Target, mitochondrial glutaredoxin-2: MASPKAVEVKNLISSDKVVIFSKTYCPYCKLAKEIFDKLKENYTAIELDLRDDGEEIQGILGEITGAKTVPRVFVKGNCLGGGSDVKTLYEKGELKTLVDA

Starting nanobody, numbered sequentially along its chain: QVQLVESVGGLVQPGDSLRLSCAASGPIFGINNMAWFRQVPGKEREFVSHINILGGTKYADSVEGRFTISRDSAKRTVYLQMNTLAPEDTAAYYCAAVLYAKRGDEPRFIIRSWGQGTLVTVSS

Folding the sequences together gives this model.
């Protein structure tokens, strides 16, 4: 059975079409947000540096996705990776396809 | 880039079971949405099964009830348990890292990476 915190993180992942686990000072997090702004897509940003449980959430994201770094970006439950991965998908037009499908 | 390595397939008899595995290396996000496809000679590659990050699964009608997809995230490995194999299951099986773009009767995937494929032959 998944821990209560792991269940909470999975619920956060599913809470919006676009969910960005982020830190307020992170340049790649800002890049990811700007890309969704360009697509005119709303997103929920979960700012881990503003939460007491931020490190625990990062650990669980590491277990779920295999990487702890921010940003961790989810669209329709798909983990896209970090900011550079989102940029790559955007440049290929695949991010728009995913969001609009 | 995610690299995907399928287990060795094989030659089996009708009614047999076979378990395929797909080990992922490189960027870990590739195993979060994983799928199996197969290609029968002379036909297009077709969807077999998918597992998402939350453990949700989907199956093609032709295999539902006989095949089971599962994941061991610690080992970065996805499995396809194939039971009650029949000659029509003969195909090259491919694992893929995917983004699941459209749900419903006509699922659509964006393929992030393909495995090299492994041949499963069910004798008649």
């Amino acid at each position: 059975m998944a821990s209560p915190k792991a269940v909470e993180v999975k619920n956060l992942i599913s809470s919006d079409k676009v969910v960005i686990f982020s830190k307020t000072y992170c340049p790649y997090c800002k890049l990811a947000k700007e890309i969704f702004d360009k697509l005119k897509e709303n997103y929920t940003a979960i700012e881990l540096d503003l939460r007491d449980d931020g490190e625990e959430i990062q650990g669980i994201l590491g277990e779920i996705t295999g990487a702890k770094t921010v940003p961790r970006v989810f669209v329709k439950g798909n983990c896209l990776g970090g900011g550079s991965d989102v940029k790559t998908l955007y440049e290929k037009g695949e991010l728009k396809t995913l969001v609009d499908a | 880039q995610v690299q995907l390595v399928e287990s060795v397939g094989g030659l089996v008899q009708p009614g047999d079971s076979l378990r395929l595995s797909c080990a992922a290396s490189g960027p870990i996000f590739g195993i979060n949405n994983m799928a199996w496809f197969r290609q029968v000679p002379g036909k297009e590659r077709e969807f077999v099964s998918h597992i998402n990050i939350l453990g949700g699964t989907k199956y093609a009608d032709s295999v539902e009830g006989r095949f089971t997809i599962s994941r061991d995230s610690a080992k970065r490995t996805v499995y396809l348990q194939m039971n009650t194999l029949a000659p029509e299951d003969t195909a090259a099986y491919y694992c893929a890292a995917v983004l699941y773009a459209k749900r419903g009767d006509e699922p659509r995937f964006i393929i992030r990476s393909w495995g090299q494929g492994t041949l499963v032959t069910v004798s008649s």

Nothing here was measured experimentally; all structures and binding effects are computational predictions.

## Candidate 1: I28Y, A101K

In the starting template, CDR1's I28 had no steady contact, and CDR3's A101 grazed target K76, L98 and A101. The candidate was a poorer predicted binder and had no reliable pose. Lysine near target K76 may have caused repulsion, though the tyrosine could also have mattered.

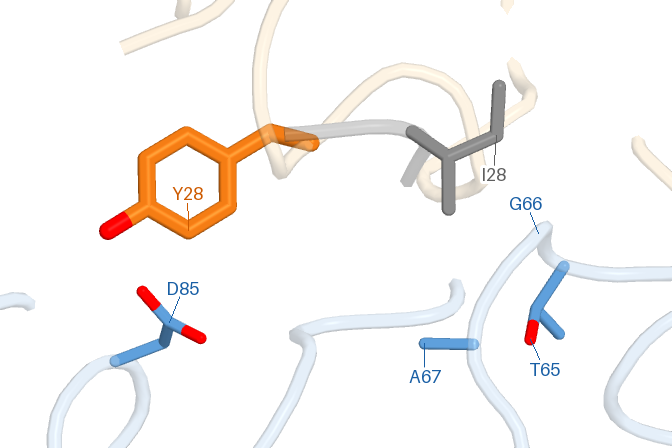
I28Y overlaid on the template's pose near target T65, G66 and D85, with the old side chain gray, the new one orange and target residues blue. Each close-up shows one of several predicted models, with close polar atoms joined by dashes; only those that persist from model to model count as bonds in the text.

## Candidate 2: N32R, R103Q

N32 in CDR1 rested against target C79, while R103 in CDR3 brushed K76. The model judged this pair far less likely to bind and could not place it confidently. A long, charged arginine may not have fitted the asparagine's space.

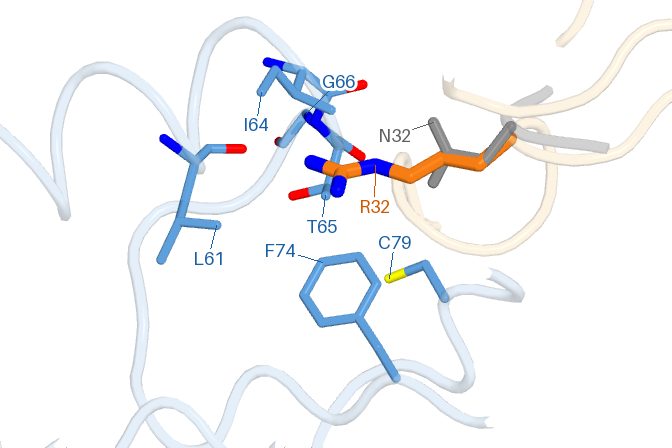
N32R overlaid on the template's pose near target I64, F74 and C79.

## Candidate 3: L54M, R103Y

CDR2's L54 lay against target K10, and R103 only skimmed K76. Replacing both gave a poorer predicted binder. Its pose was uncertain, so no contacts explained the loss.

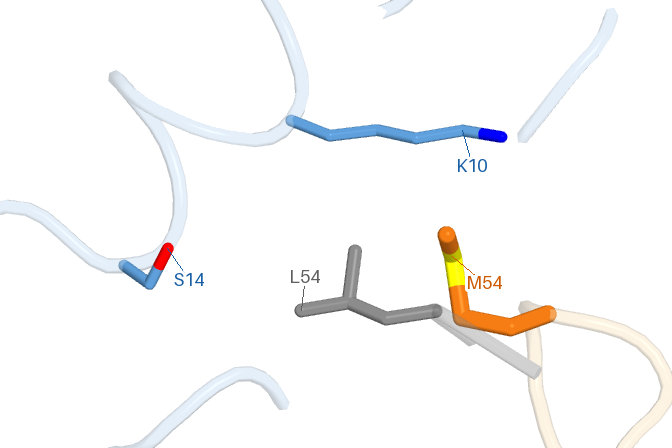
L54M beside target K10 and S14.

## Candidate 4: A101N, I110R

Binder A101 sat at the interface's edge, whereas I110, also in CDR3, packed against target E94, T97 and L98. The candidate was far less likely to bind, by the model. No dependable pose emerged; two polar replacements probably suited the surface around L98 badly.

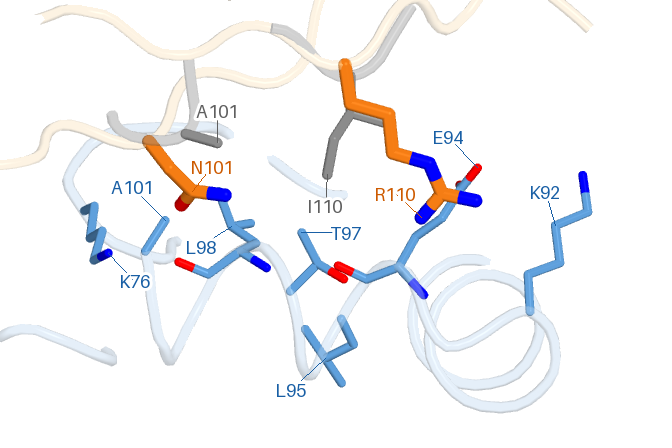
A101N and I110R overlaid on the template's pose near target E94, T97 and L98.

## Candidate 5: Y100S, R108I

In CDR3, Y100 hydrogen-bonded through its backbone to target N78, and R108 had no steady partner. The candidate was about as likely to bind as the template, by the model, and was not kept. S100 preserved the backbone bond, suggesting that the ring was dispensable, while I108 just reached target A101.

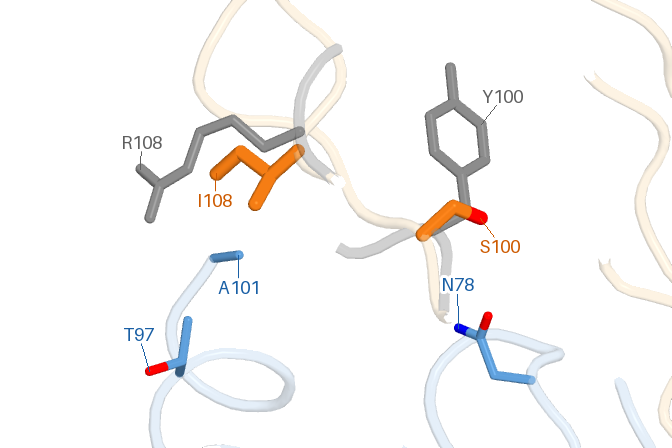
Y100S and R108I with target N78, T97 and A101.

## Candidate 6: G30F, L54F

G30 in CDR1 made no steady contact, and L54 touched only target K10. This was a better predicted binder and became the template. F54 covered both K10 and I13, and binder F29 gained contact with target L80, but F30 had no steady partner yet. The broader ring at 54 plausibly buried more nonpolar helix surface, although neither replacement was tested alone.

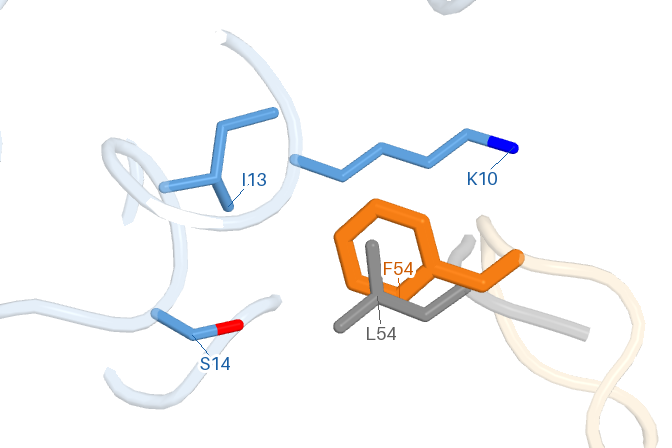
L54F beside target K10, I13 and S14.

## Candidate 7: G56D, L99Y, A101V

CDR2's G56 had no steady contact. In CDR3, L99 packed against target N78, L80 and L98, and A101 grazed target L98 and A101. The model rated the candidate more likely to bind, and all three replacements were carried forward.

D56 formed a salt bridge with target K10, Y99 kept the leucine's partners, and V101 packed against target A101. The pose shifted, separating binder I28 from target G66 and binder F29 from L80 and G81. The charge pair and fuller CDR3 packing may have outweighed those losses.

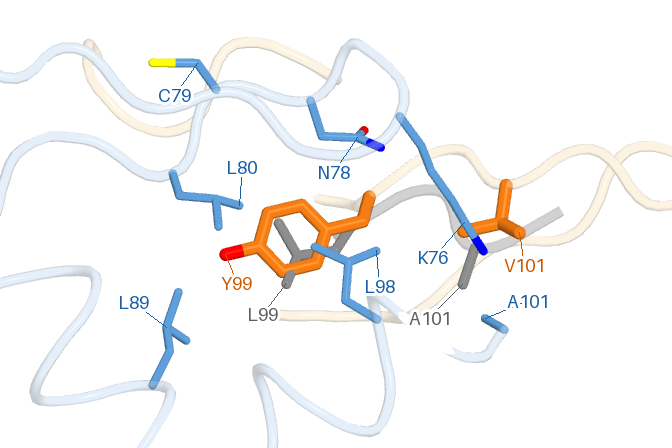
L99Y and A101V with target N78, L80, L98 and A101.

## Candidate 8: N33M, V98T, Y100S

CDR1's N33 hydrogen-bonded to target N78, as did the backbone of Y100; V98 in CDR3 had no steady contact. The result was a far poorer predicted binder with no trustworthy pose. Serine at 100 had been tolerated before, so suspicion fell on V98T or on methionine's inability to replace the N33 bond.

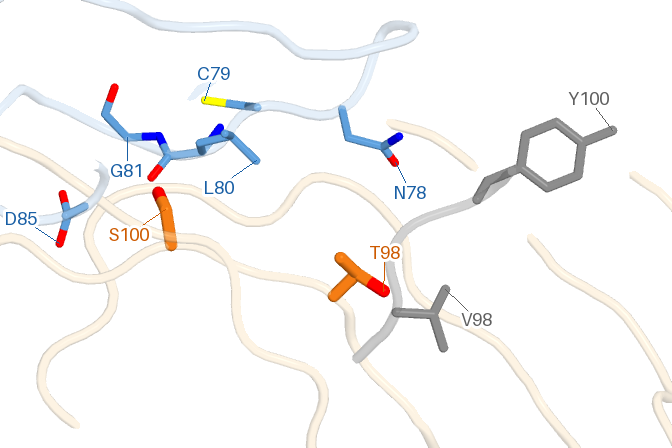
Y100S and V98T overlaid on the template's pose near target N78, C79 and L80.

## Candidate 9: I31T, Y100S

I31 in CDR1 lacked a steady partner, and Y100 made its backbone bond to target N78. By the model, this candidate was more likely to bind, so it became the template. S100 retained the bond, and T31 lightly touched target C79, L80 and G81. The smaller threonine may have settled more easily against that strand, but such faint contacts explained little.

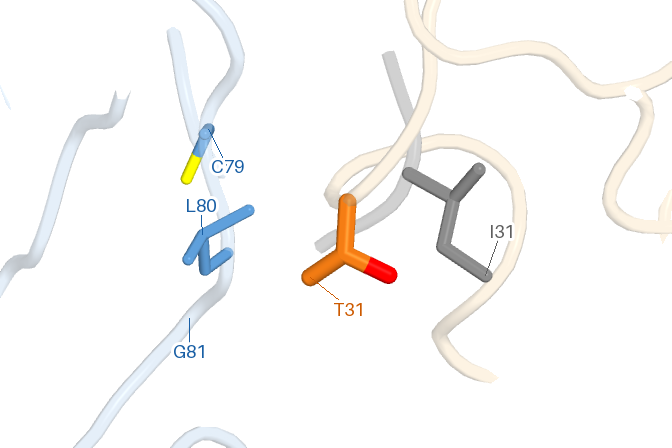
I31T beside target C79, L80 and G81.

## Candidate 10: N33D, V101L

N33 bonded to target N78, and V101 packed against the target's C-terminal A101. The pair made a far poorer predicted binder, whose placement was unresolved. Aspartate resembles asparagine in shape but adds charge and cannot donate a side-chain hydrogen bond. That change, or crowding by leucine, could have been responsible.

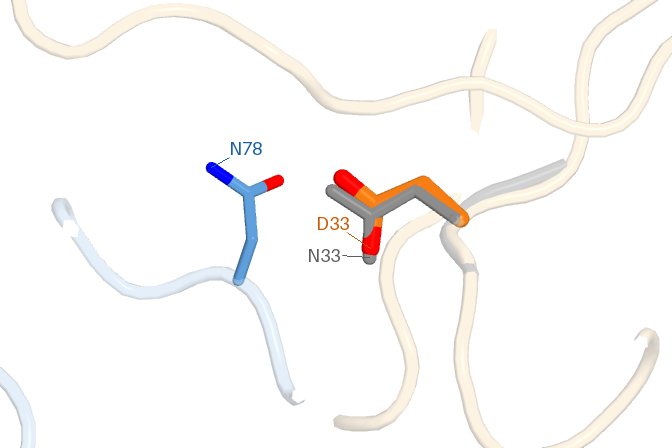
N33D overlaid on the template's pose beside target N78.

## Candidate 11: F54Y, I110Y

F54 now lay across target K10, I13 and I64, while I110 touched L98. With tyrosine at both sites, the nanobody was far less likely to bind, by the model, and lacked a reliable pose. A buried hydroxyl at 54 or excess bulk at 110 were possible causes.

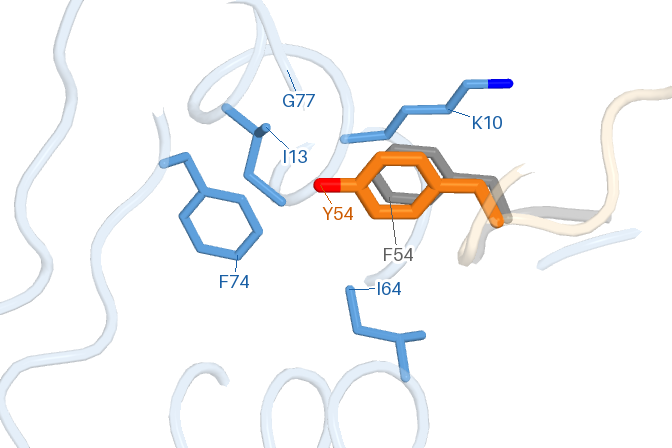
F54Y overlaid on the template's pose near target K10, I13 and I64.

## Candidate 12: Y99H, I110W

Y99 packed against target N78, L80 and L98, sharing the last with I110. This candidate was a far poorer predicted binder, and the model settled on no pose. Histidine may have been too polar for the two leucines, or tryptophan too large.

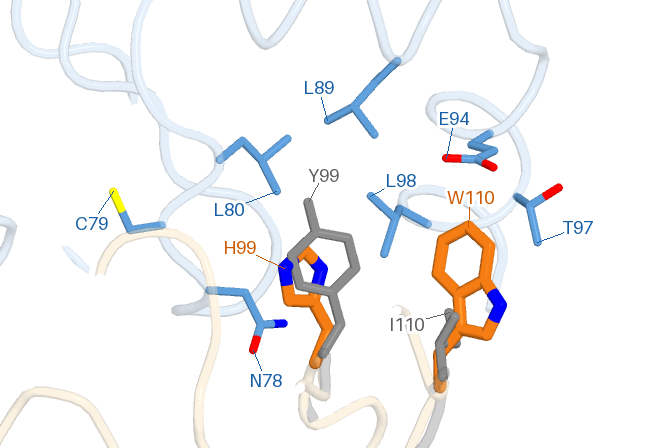
Y99H and I110W with target N78, L80 and L98.

## Candidate 13: T31N, F54L, Y99L

T31 brushed target C79 to G81, F54 covered K10, I13 and I64, and Y99 met N78, L80 and L98. The model found the candidate far less likely to bind.

N31 packed against target L80, L54 gained a backbone hydrogen bond to K10, and binder I53 reached C79. However, L54 lost I13, L99 lost L80, and the salt bridge from binder D56 disappeared. The new contacts apparently could not repay the loss of aromatic packing and charge pairing.

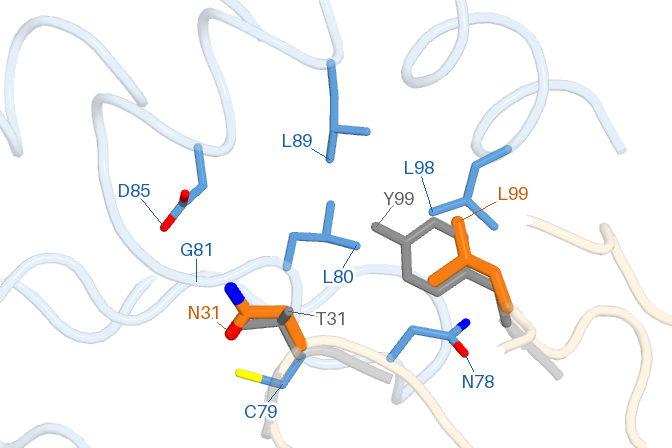
Y99L and T31N with target N78, L80 and L98.

## Candidate 14: N33T, I110Y

N33 supplied its hydrogen bond to target N78, and I110 rested on L98. A far poorer predicted binder resulted, without a credible pose. Threonine may have been too short to reach N78, but I110Y had also been part of an earlier large loss.

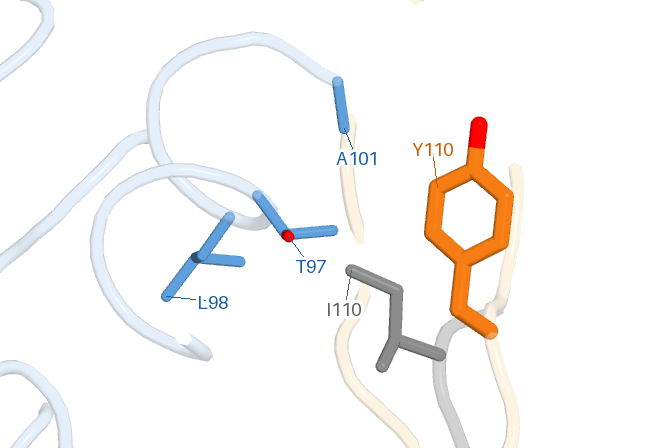
I110Y beside target T97, L98 and A101.

## Candidate 15: I53V, F54W

In CDR2, I53 packed against target I64, and F54 against K10, I13 and I64. The candidate was less likely to bind, by the model. W54 kept those partners and added target V9, while V53 only grazed I64. Wider coverage by tryptophan may not have offset looser packing next door.

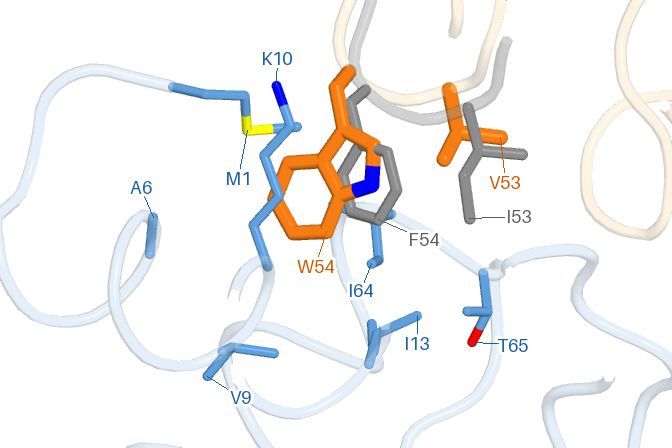
F54W and I53V with target V9, K10, I13 and I64.

## Candidate 16: F30L, F54I

F30 by now packed against target T65 and G66, and F54 occupied its patch around I13. Exchanging both rings produced a far poorer predicted binder with an uncertain pose. The replacements were still nonpolar, suggesting that size or shape mattered at one or both sites.

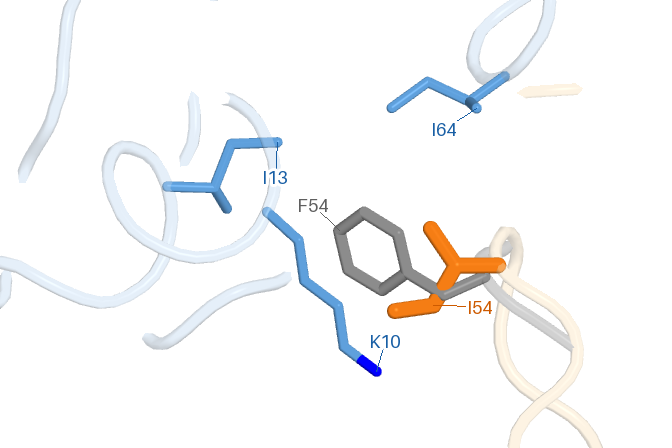
F54I overlaid on the template's pose near target K10, I13 and I64.

## Candidate 17: F30E, F54S

The same rings, F30 on target T65 and G66 and F54 on K10, I13 and I64, gave way to polar residues. The model considered this far less likely to bind and found no convincing pose. Neither glutamate nor serine could plausibly replace a ring's nonpolar surface.

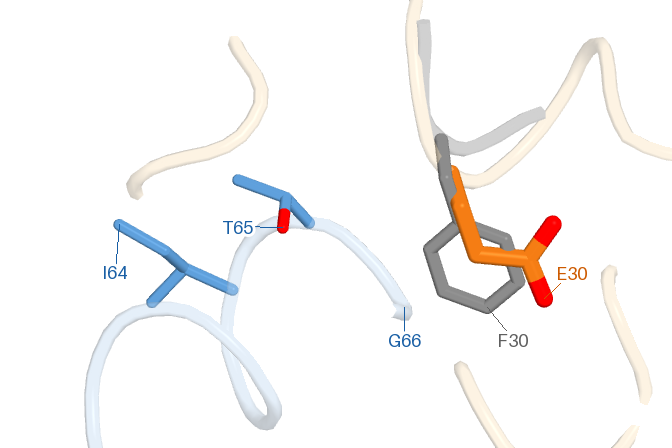
F30E overlaid on the template's pose near target I64, T65 and G66.

## Candidate 18: R103K, P107L

Neither R103 nor P107, both in CDR3, had a steady contact in the template. The candidate was a better predicted binder, and both replacements were kept. K103 hydrogen-bonded to the backbone of target A101, where a positive charge might suit the chain's acidic end. L107 had no steady partner, though removing proline could have relaxed the loop.

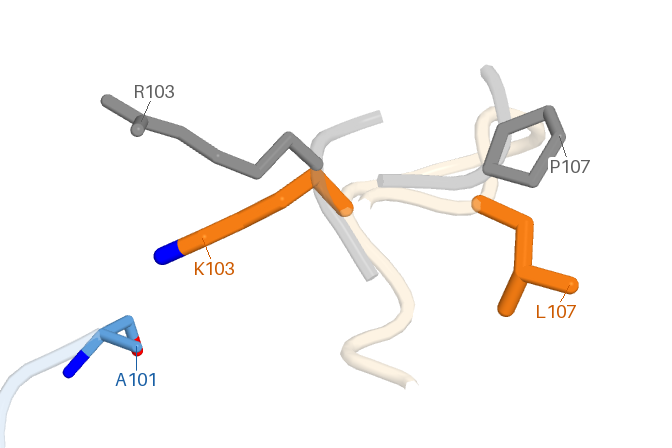
R103K and P107L with target A101.

## The resulting design

Candidate 18 was the best overall, a far better predicted binder than the start, with a confidently modelled interface. It carried G30F, I31T, L54F, G56D, L99Y, Y100S, A101V, R103K and P107L.

Final sequence: QVQLVESVGGLVQPGDSLRLSCAASGPIFFTNNMAWFRQVPGKEREFVSHINIFGDTKYADSVEGRFTISRDSAKRTVYLQMNTLAPEDTAAYYCAAVYSVKKGDELRFIIRSWGQGTLVTVSS

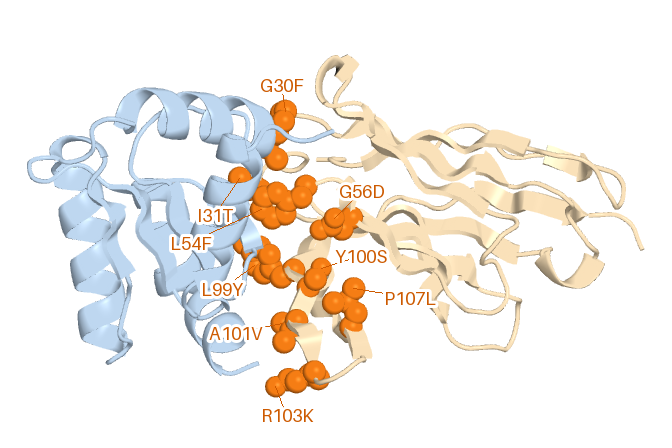
The final complex, with the target pale blue, the binder pale orange and side chains that differ from the start as orange spheres.

## What the target wants

The predictions favored nonpolar packing on two target patches. On the first, binder F54 covered K10, I13 and I64, with F30 nearby on T65 and G66. On the second, binder Y99 covered L80 and L98, helped by T31 on L80 and I110 on L98.

Between the patches, target N78 took hydrogen bonds from binder N33 and from the backbone at 100, where serine sufficed. At the edges, the modelled interface paired binder D56 with target K10 and the unchanged R112 with E94, while binder V101 and K103 met the target's terminal A101.

The predictions disfavored replacing N33, removing the rings at 30, 54 or 99, changing F54 to another aromatic, and putting bulky or charged residues at 110. Because replacements always came in groups, these preferences for single positions remain inferences.